# Reading a Nanobody Interface on an AraC/XylS-Type Domain

An arginine on one of the target's helices faces an aspartate in the binder's second loop, and the starting model joins them in a salt bridge. What else does this surface ask of a binder? The target is the HTH araC/xylS-type domain-containing protein from Blastocatellia bacterium AA13, whose family is known for binding DNA. The binder is a nanobody, numbered sequentially along the chain shown. Structures and outcomes alike are computed predictions; nothing here was measured.

Target sequence: MDHRIQRAVQFIEANYSKNISLHDLTKCANLSESHFLYLFKLEMKLSPAKYLKRSRIQKAAELLRSNEPVSIKEAMMSVGITDKSNFTRSFKAVFGVSPREYRAGIKEDQ

Starting nanobody: QVQLVESGGGLVQVGGSLRLSCVVSGSILGFNLLGWYRQAPGKRREMVADIGESGNPLYAGSVKGRFTISRDNAKKTSYLQMNNVKPEDTGVYYCRLISASNYWGQGTQVTVSS

This is the structural model for those sequences.
């Protein structure tokens, strides 16, 4: 992977819960906006915005599976997602089930 | 390029045990989950277990208390320990990596004999 795109990916992973602008990413990558968008999609197969959303969804799933899981609303807000309909739709796209269905499977036996 | 290779499938007696392994080759970028899914003949593929990088597992209700998922991040490997197996556990077991993309292994057959 191009190391400039790797830096942008690492920035997203460190800051996924915050607002991230395209300028934040292009500054991190030291690329123009058009070159950054092209190269990011070439390398990652997703736009930066879609990759950020996917990262947030994966992190929310991790919160829902913790030993003391937070509510679905708390998980959503903690990862920077404020629209519940968008969260549910995006979560189903990644995991094939709703956030509520996903959490229902995380109970420990005993 | 990312590839997933399952091993450890085979024939096991009811009440017996079997350990499945999945090795990921290639680079894993971003947050990721390793999982095991299964498909019995004539049925849809279903999730069995998954596990995040921090080691917190999730299990399907049908396998809780009998199966244990674990992962070794240094070896890029996930394990599914199947204990007290039942006839309904028969099927093809697929390893899954959820990262920037979804990746699947080719599957390994588990057959539970009565």

That arginine is the target's R65, and its partner is the binder's D50. Nearby, the binder's L58 packs on the target's Y102, G105 and I106. The binder's first loop (CDR1) lies along E13, Q58 and F95 of the target, while its third (CDR3) runs past R54, Q58 and V94. Each candidate below changes two binder residues and is compared with the baseline, the best design so far.

## 1. N56R with I98L

Would one anticipate the candidate carrying N56R in CDR2 and I98L in CDR3 to bind less well than the baseline? Yes, weaker binding is predicted, and the baseline stays. N56 packs on the target's R65 and bonds to it through its backbone; I98 packs on F95 and makes a backbone hydrogen bond to Q58. The model places neither new side chain reliably. One plausible problem is that R56 sets a second positive charge beside R65, but the pair was tested together, so the blame can't be assigned.

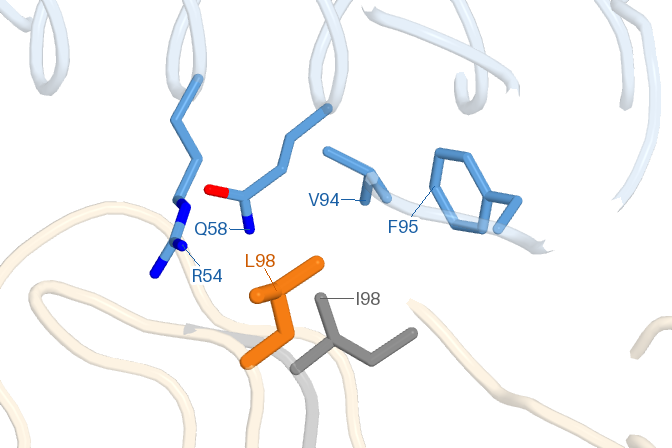
I98L in the binder, old side chain gray and new one orange, with the target's R54, Q58, V94 and F95 in blue. Only one of the repeated predictions is pictured each time, with dashes for its possible hydrogen bonds; the discussion ignores those that don't recur across predictions.

## 2. L33P with Y59R

Give me a call on L33P in CDR1 plus Y59R in CDR2: keep, cut, or indifferent? Cut; binding is predicted to worsen, so the baseline is unchanged. L33 packs on the target's F95, whereas Y59 only grazes G105. No dependable position emerges for either replacement. Proline offers less greasy bulk than leucine, which may leave F95 poorly covered. The slight contact at Y59 says little about the arginine's effect.

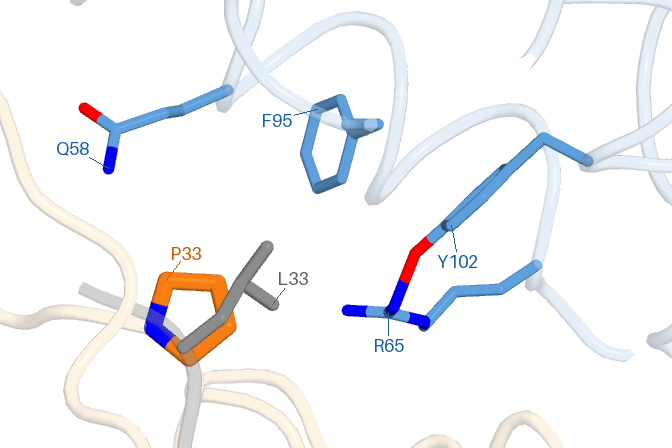
L33P laid onto the earlier design's pose, with the target's Q58, R65, F95 and Y102.

## 3. G30D with N56Q

Would a candidate with G30D in CDR1 and N56Q in CDR2 outcompete the baseline? No, it would plausibly lose, by the model's reckoning, and it is set aside. G30 makes a backbone hydrogen bond to the target's E13, and N56 has its packing and backbone bond at R65. The contacts of D30 and Q56 can't be read with confidence. D30 would bring a negative charge near the like-charged E13, a possible source of trouble. Q56 is still neutral and polar, merely longer, so charge can't explain any harm it does.

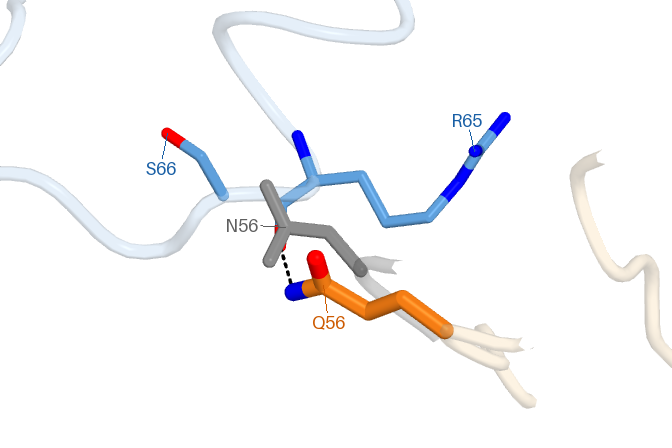
N56Q in the binder, with the target's R65 and S66.

## 4. L33V with D50M

Would one anticipate L33V in CDR1 and D50M in CDR2 to weaken the baseline? Yes, and by a large margin in the prediction; the baseline holds. D50 forms the salt bridge with the target's R65 and a hydrogen bond to Y102, while L33 packs on F95. The variant's own contacts are too uncertain to use. Methionine has no charge to offer R65, which probably matters, and valine is smaller than the leucine it replaces. The two effects can't be separated here.

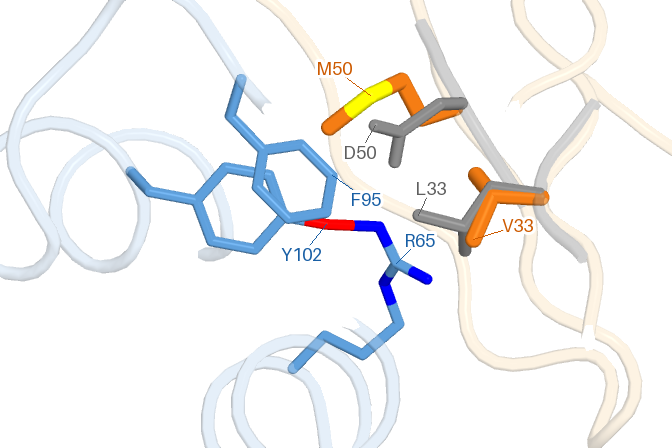
D50M and L33V laid onto the earlier design's pose, with the target's R65, F95 and Y102.

## 5. F31T with L58V

What is your call on F31T in CDR1 with L58V in CDR2: keep, cut, or indifferent? Indifferent; predicted binding is about flat, and the baseline is retained. F31 packs on the target's E13, Y16, S55 and K59. T31 gives up that packing but keeps the backbone hydrogen bond to Q58. V58 still packs on Y102, G105 and I106, and adds R65. Elsewhere, the binder's Y37 gains packing and a hydrogen bond at F95, and M47 packs on V97, while S54 loses its bond to E62 and S99 and A100 lose their backbone bonds to R54. These gains and losses may roughly cancel.

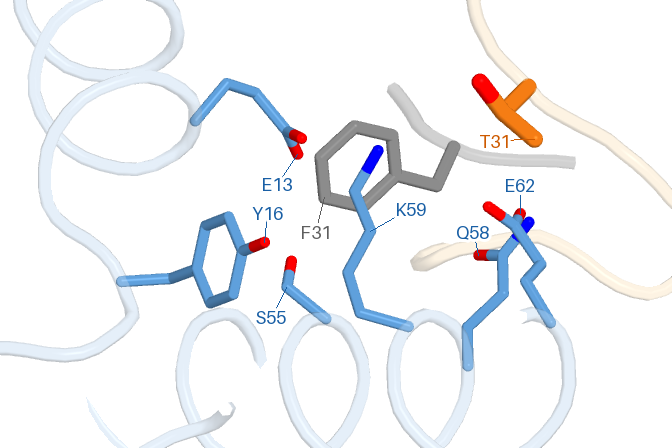
F31T in the binder, with the target's E13, Y16, S55, Q58, K59 and E62.

## 6. G30L with F31I

Would G30L beside F31I, both in CDR1, outcompete the baseline? Plausibly not; the prediction has it losing, and the baseline carries on. G30 contributes its backbone bond to the target's E13, and F31 its broad packing and a backbone bond to Q58. How the new pair would sit is unclear. Glycine has no side chain, so leucine, like the aspartate tried earlier, adds bulk that could disturb the backbone contact. I31 is also greasy but lacks the aromatic ring.

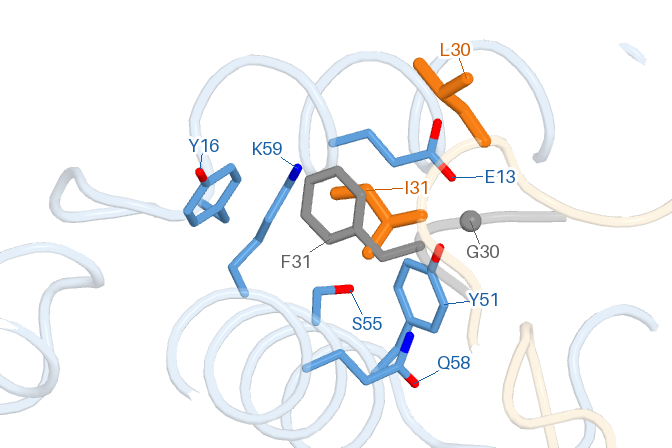
F31I and G30L in the binder, with the target's E13, Y16, Y51, S55, Q58 and K59.

## 7. D50T with Y59H

Would one anticipate D50T and Y59H, both in CDR2, to bind less well than the baseline? Yes, much weaker binding is predicted, so nothing is carried forward. D50 is the partner of the target's R65 and Y102; Y59 has only its light touch on G105. The modelled variant gives no reliable contacts. Threonine can still hydrogen bond but has no negative charge, so losing the attraction to R65 is a reasonable suspect, as it was for methionine.

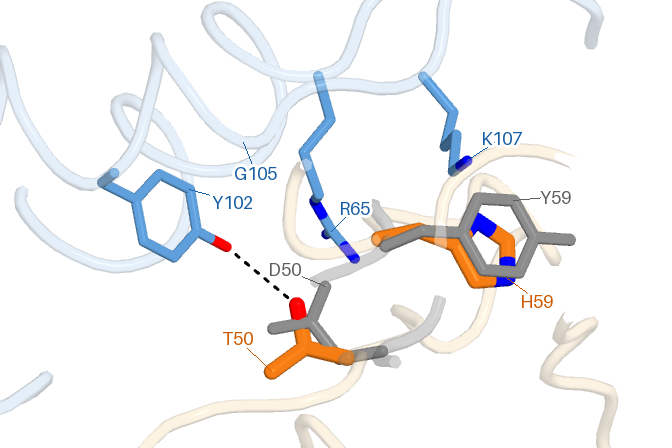
D50T and Y59H in the binder, with the target's R65, Y102, G105 and K107.

## 8. L58G with I98L

What is the call on L58G in CDR2 together with I98L in CDR3: keep, cut, or indifferent? Keep; predicted binding improves, and this candidate becomes the baseline. G58 surrenders the leucine's packing and only brushes the target's R65 and I106. L98 keeps the backbone bond to Q58 and packs on R54 and Q58 instead of F95. The binder's M47 now packs on Y102 and A100 on M44, while F31's backbone bond moves from Q58 to E13. Bonds from S54 to E62 and N102 to R54 disappear. Perhaps removing bulk at 58 makes room for M47, though the pair shares the credit.

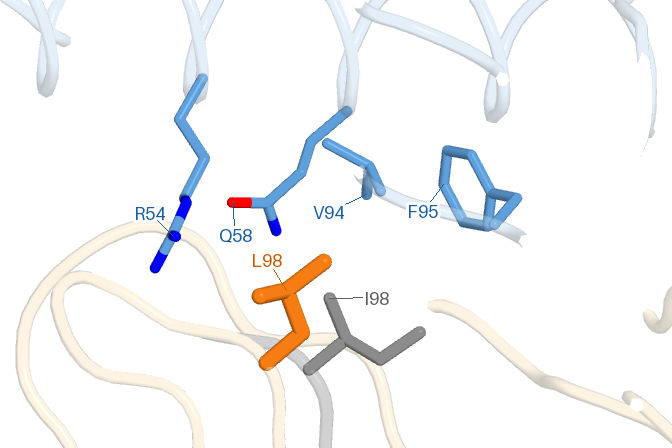
I98L in the binder, with the target's R54, Q58, V94 and F95.

## 9. L98D with S99V

Would L98D and S99V, neighbors in CDR3, outcompete the new baseline? No, the candidate is predicted to lose badly, and the baseline stands. L98 packs on the target's R54 and Q58 and holds a backbone bond to Q58; S99 touches both only lightly. The new contacts remain unresolved. Aspartate might have been expected to attract R54, so the likelier cost is the loss of leucine's greasy surface. V99's share is unknown.

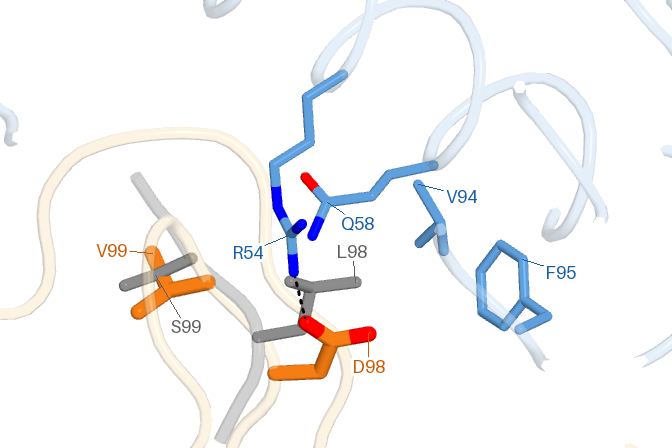
L98D and S99V in the binder, with the target's R54, Q58, V94 and F95.

## 10. D50Y with P57L

Would one anticipate D50Y and P57L, both in CDR2, to bind less well than the baseline? Yes, far less well by prediction, and the baseline is kept. In this baseline D50 packs on and hydrogen bonds to the target's Y102, while P57 lightly touches R65 and I106. The model settles on no believable arrangement for the replacements. Tyrosine is neutral and much larger than aspartate, so it may both crowd the site and forgo the negative charge.

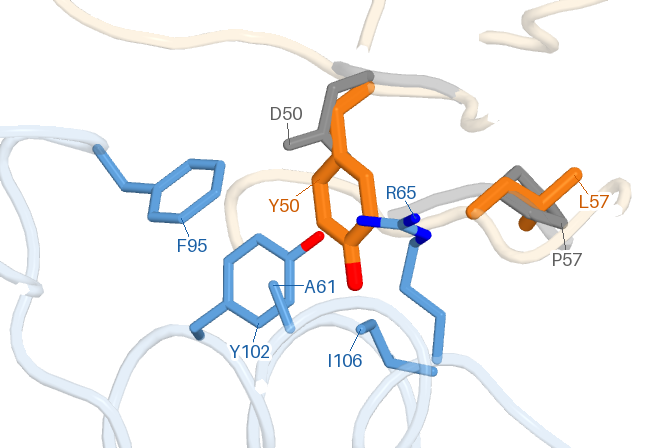
D50Y and P57L laid onto the earlier design's pose, with the target's A61, R65, F95, Y102 and I106.

## 11. P57F with S101G

How would you call P57F in CDR2 with S101G in CDR3: keep, cut, or indifferent? Indifferent; predicted binding is level, and the baseline remains. F57 gains a backbone hydrogen bond to the target's Q110. G101 still only skims R54, no longer reaching M44. Meanwhile, N56 loses its backbone bond to R65, and A100 its packing on M44. A new contact paid for with old ones would fit a flat result.

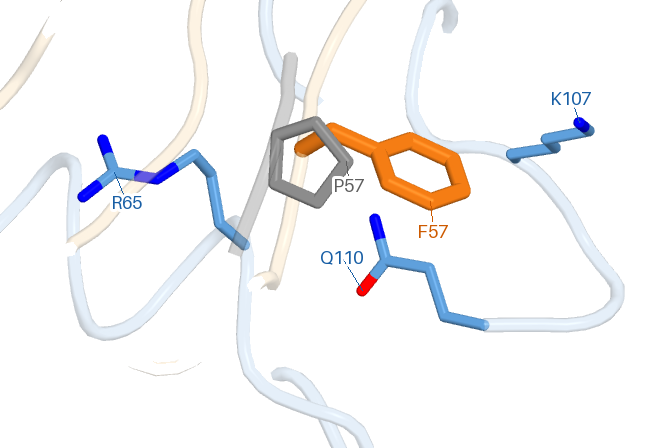
P57F in the binder, with the target's R65, K107 and Q110.

## 12. G30D with N56P

Would the candidate with G30D in CDR1 and N56P in CDR2 outcompete the baseline? No, it plausibly loses, and heavily, in the prediction; the baseline is untouched. G30's backbone bond to the target's E13 and N56's packing and backbone bond at R65 are again at stake, and their fate can't be read from the model. Proline's rigid backbone could disturb the contact at 56, while D30 again puts negative charge near E13.

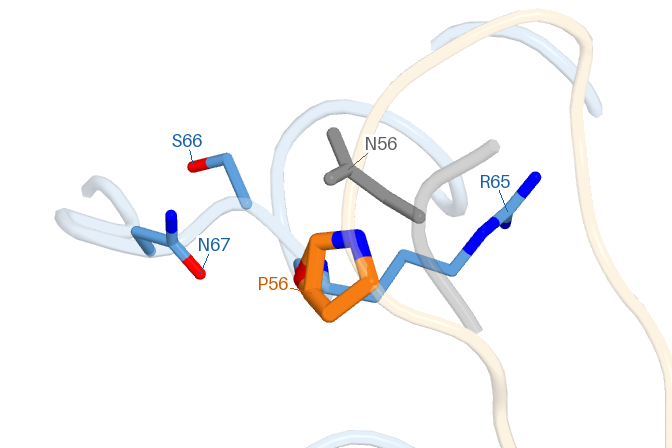
N56P in the binder, with the target's R65, S66 and N67.

## 13. D50Y with Y59L

Would one anticipate D50Y and Y59L in CDR2 to weaken the baseline? Yes, a large loss is predicted, and the baseline continues. D50 works against the target's Y102, whereas Y59 barely meets G105 and I106. Neither new residue has a trustworthy placement. D50Y again swaps a small acid for a bulky neutral ring, a likely liability; the sparse contacts at 59 don't show what leucine does.

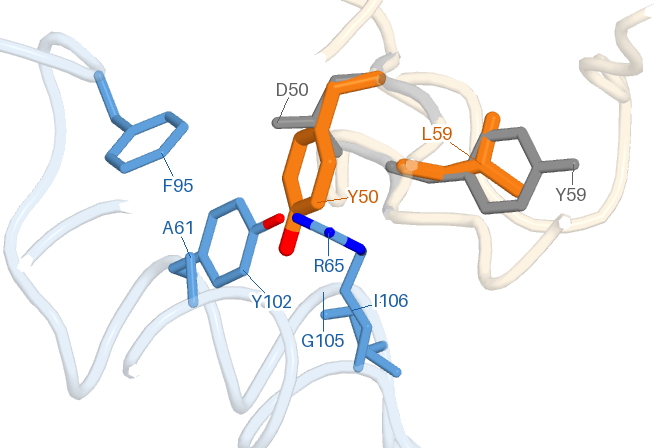
D50Y and Y59L laid onto the earlier design's pose, with the target's A61, R65, F95, Y102, G105 and I106.

## 14. S101G with N102D

What about S101G and N102D, adjacent in CDR3: keep, cut, or indifferent? Keep; binding is predicted to improve, and both substitutions enter the baseline. The contacts hardly explain it. G101 loses a faint touch on the target's M44 and keeps one on R54, and D102 meets R54 as lightly as N102 did. A negative charge near that arginine could help at a distance, but no salt bridge is modelled.

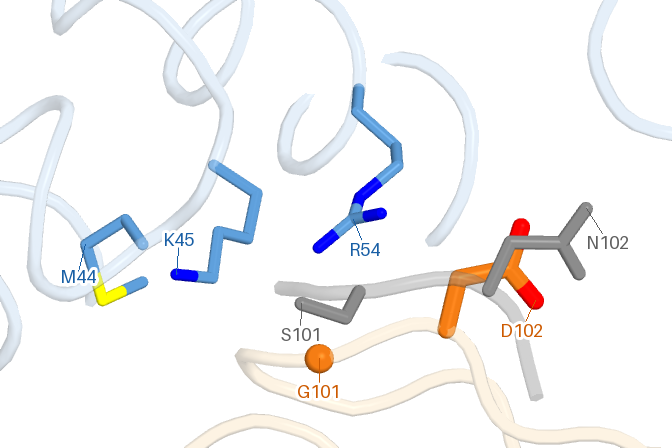
S101G and N102D in the binder, with the target's M44, K45 and R54.

## 15. D50Q with A100Y

Would D50Q in CDR2 with A100Y in CDR3 outcompete the baseline? No, it would plausibly lose by a wide margin, according to the prediction, and the baseline persists. D50 again shows its salt bridge to the target's R65, along with its contacts to Y102. A100 packs on M44 and Y51 and makes a backbone bond to R54. The variant's interface is too uncertain to interpret. Glutamine is polar but uncharged, and tyrosine is far larger than alanine; either could be costly.

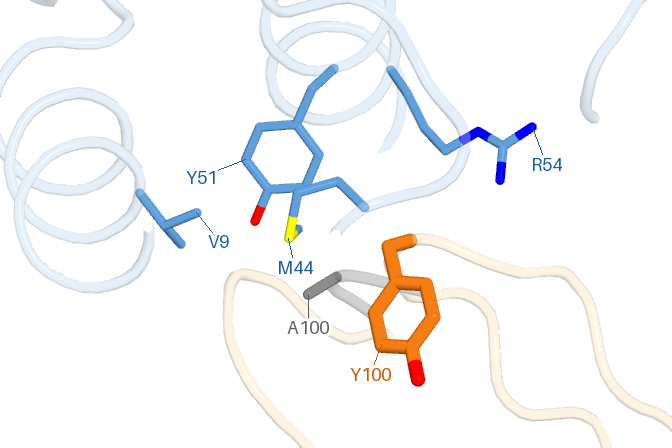
A100Y in the binder, with the target's V9, M44, Y51 and R54.

## 16. L29F with F31S

Would one anticipate L29F and F31S, both in CDR1, to bind less well than the baseline? No; better binding is predicted, and the pair is carried forward. F29 keeps L29's packing on the target's M1, Q6 and V9 and adds Q10. S31 drops F31's packing on E13, Y16, S55 and K59 and its backbone bond to E13, but hydrogen bonds to Q58. L98 regains F95 while losing its backbone bond to Q58, and D50's salt bridge to R65 is no longer modelled. The larger aromatic ring at 29 may cover more of the surface, enough to offset those losses.

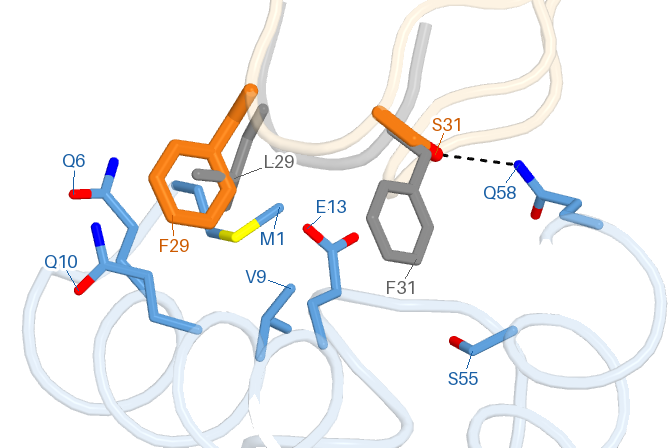
L29F and F31S in the binder, with the target's M1, Q6, V9, Q10, E13, S55 and Q58.

## What this target wants from a binder

The best design overall is the one carrying L58G, I98L, S101G, N102D, L29F and F31S. It is predicted to bind far better than the start, with a confidently modelled interface.

Final nanobody: QVQLVESGGGLVQVGGSLRLSCVVSGSIFGSNLLGWYRQAPGKRREMVADIGESGNPGYAGSVKGRFTISRDNAKKTSYLQMNNVKPEDTGVYYCRLLSAGDYWGQGTQVTVSS

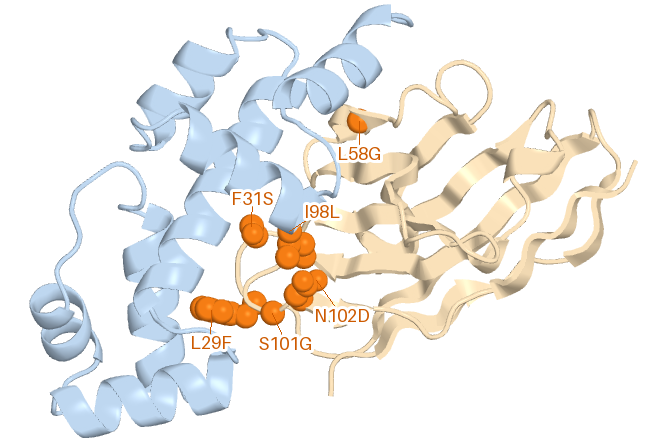
The whole final complex, target pale blue and binder pale orange, with the side chains that differ from the start as orange spheres.

The predictions favor an acid at binder position 50. Methionine, threonine, tyrosine and glutamine all came with large losses, though always beside another substitution. The final model keeps D50 on the target's Y102 without the salt bridge to R65, so that bridge may not be the whole story.

Greasy side chains are favored at 33, against F95, and at 98, against R54, Q58 and F95. Leucine at 98 appears in both a losing and a winning pair, so its value depends on context or on its partner. At 29, a large aromatic looks promising against M1, Q6, V9 and Q10. Position 31 is more tolerant: threonine came out level and serine better, each in a pair.

Glycine at 30 and asparagine at 56 are best left alone on this evidence, and so is tyrosine at 59, although its contacts don't say why. Bulk at 58 seems dispensable, and small residues suit 100 and 101. Aspartate at 102 is a reasonable choice near R54, with its benefit still shared with S101G. K64 and R96, never varied, reach the target's backbone with their side chains, at A104, G105 and I106 and at V94 respectively, and merit keeping.

What the predictions advise against is removing the acid at 50, putting a charge at 98, or placing a bulky ring at 100, with the caveat that none of these was tested alone.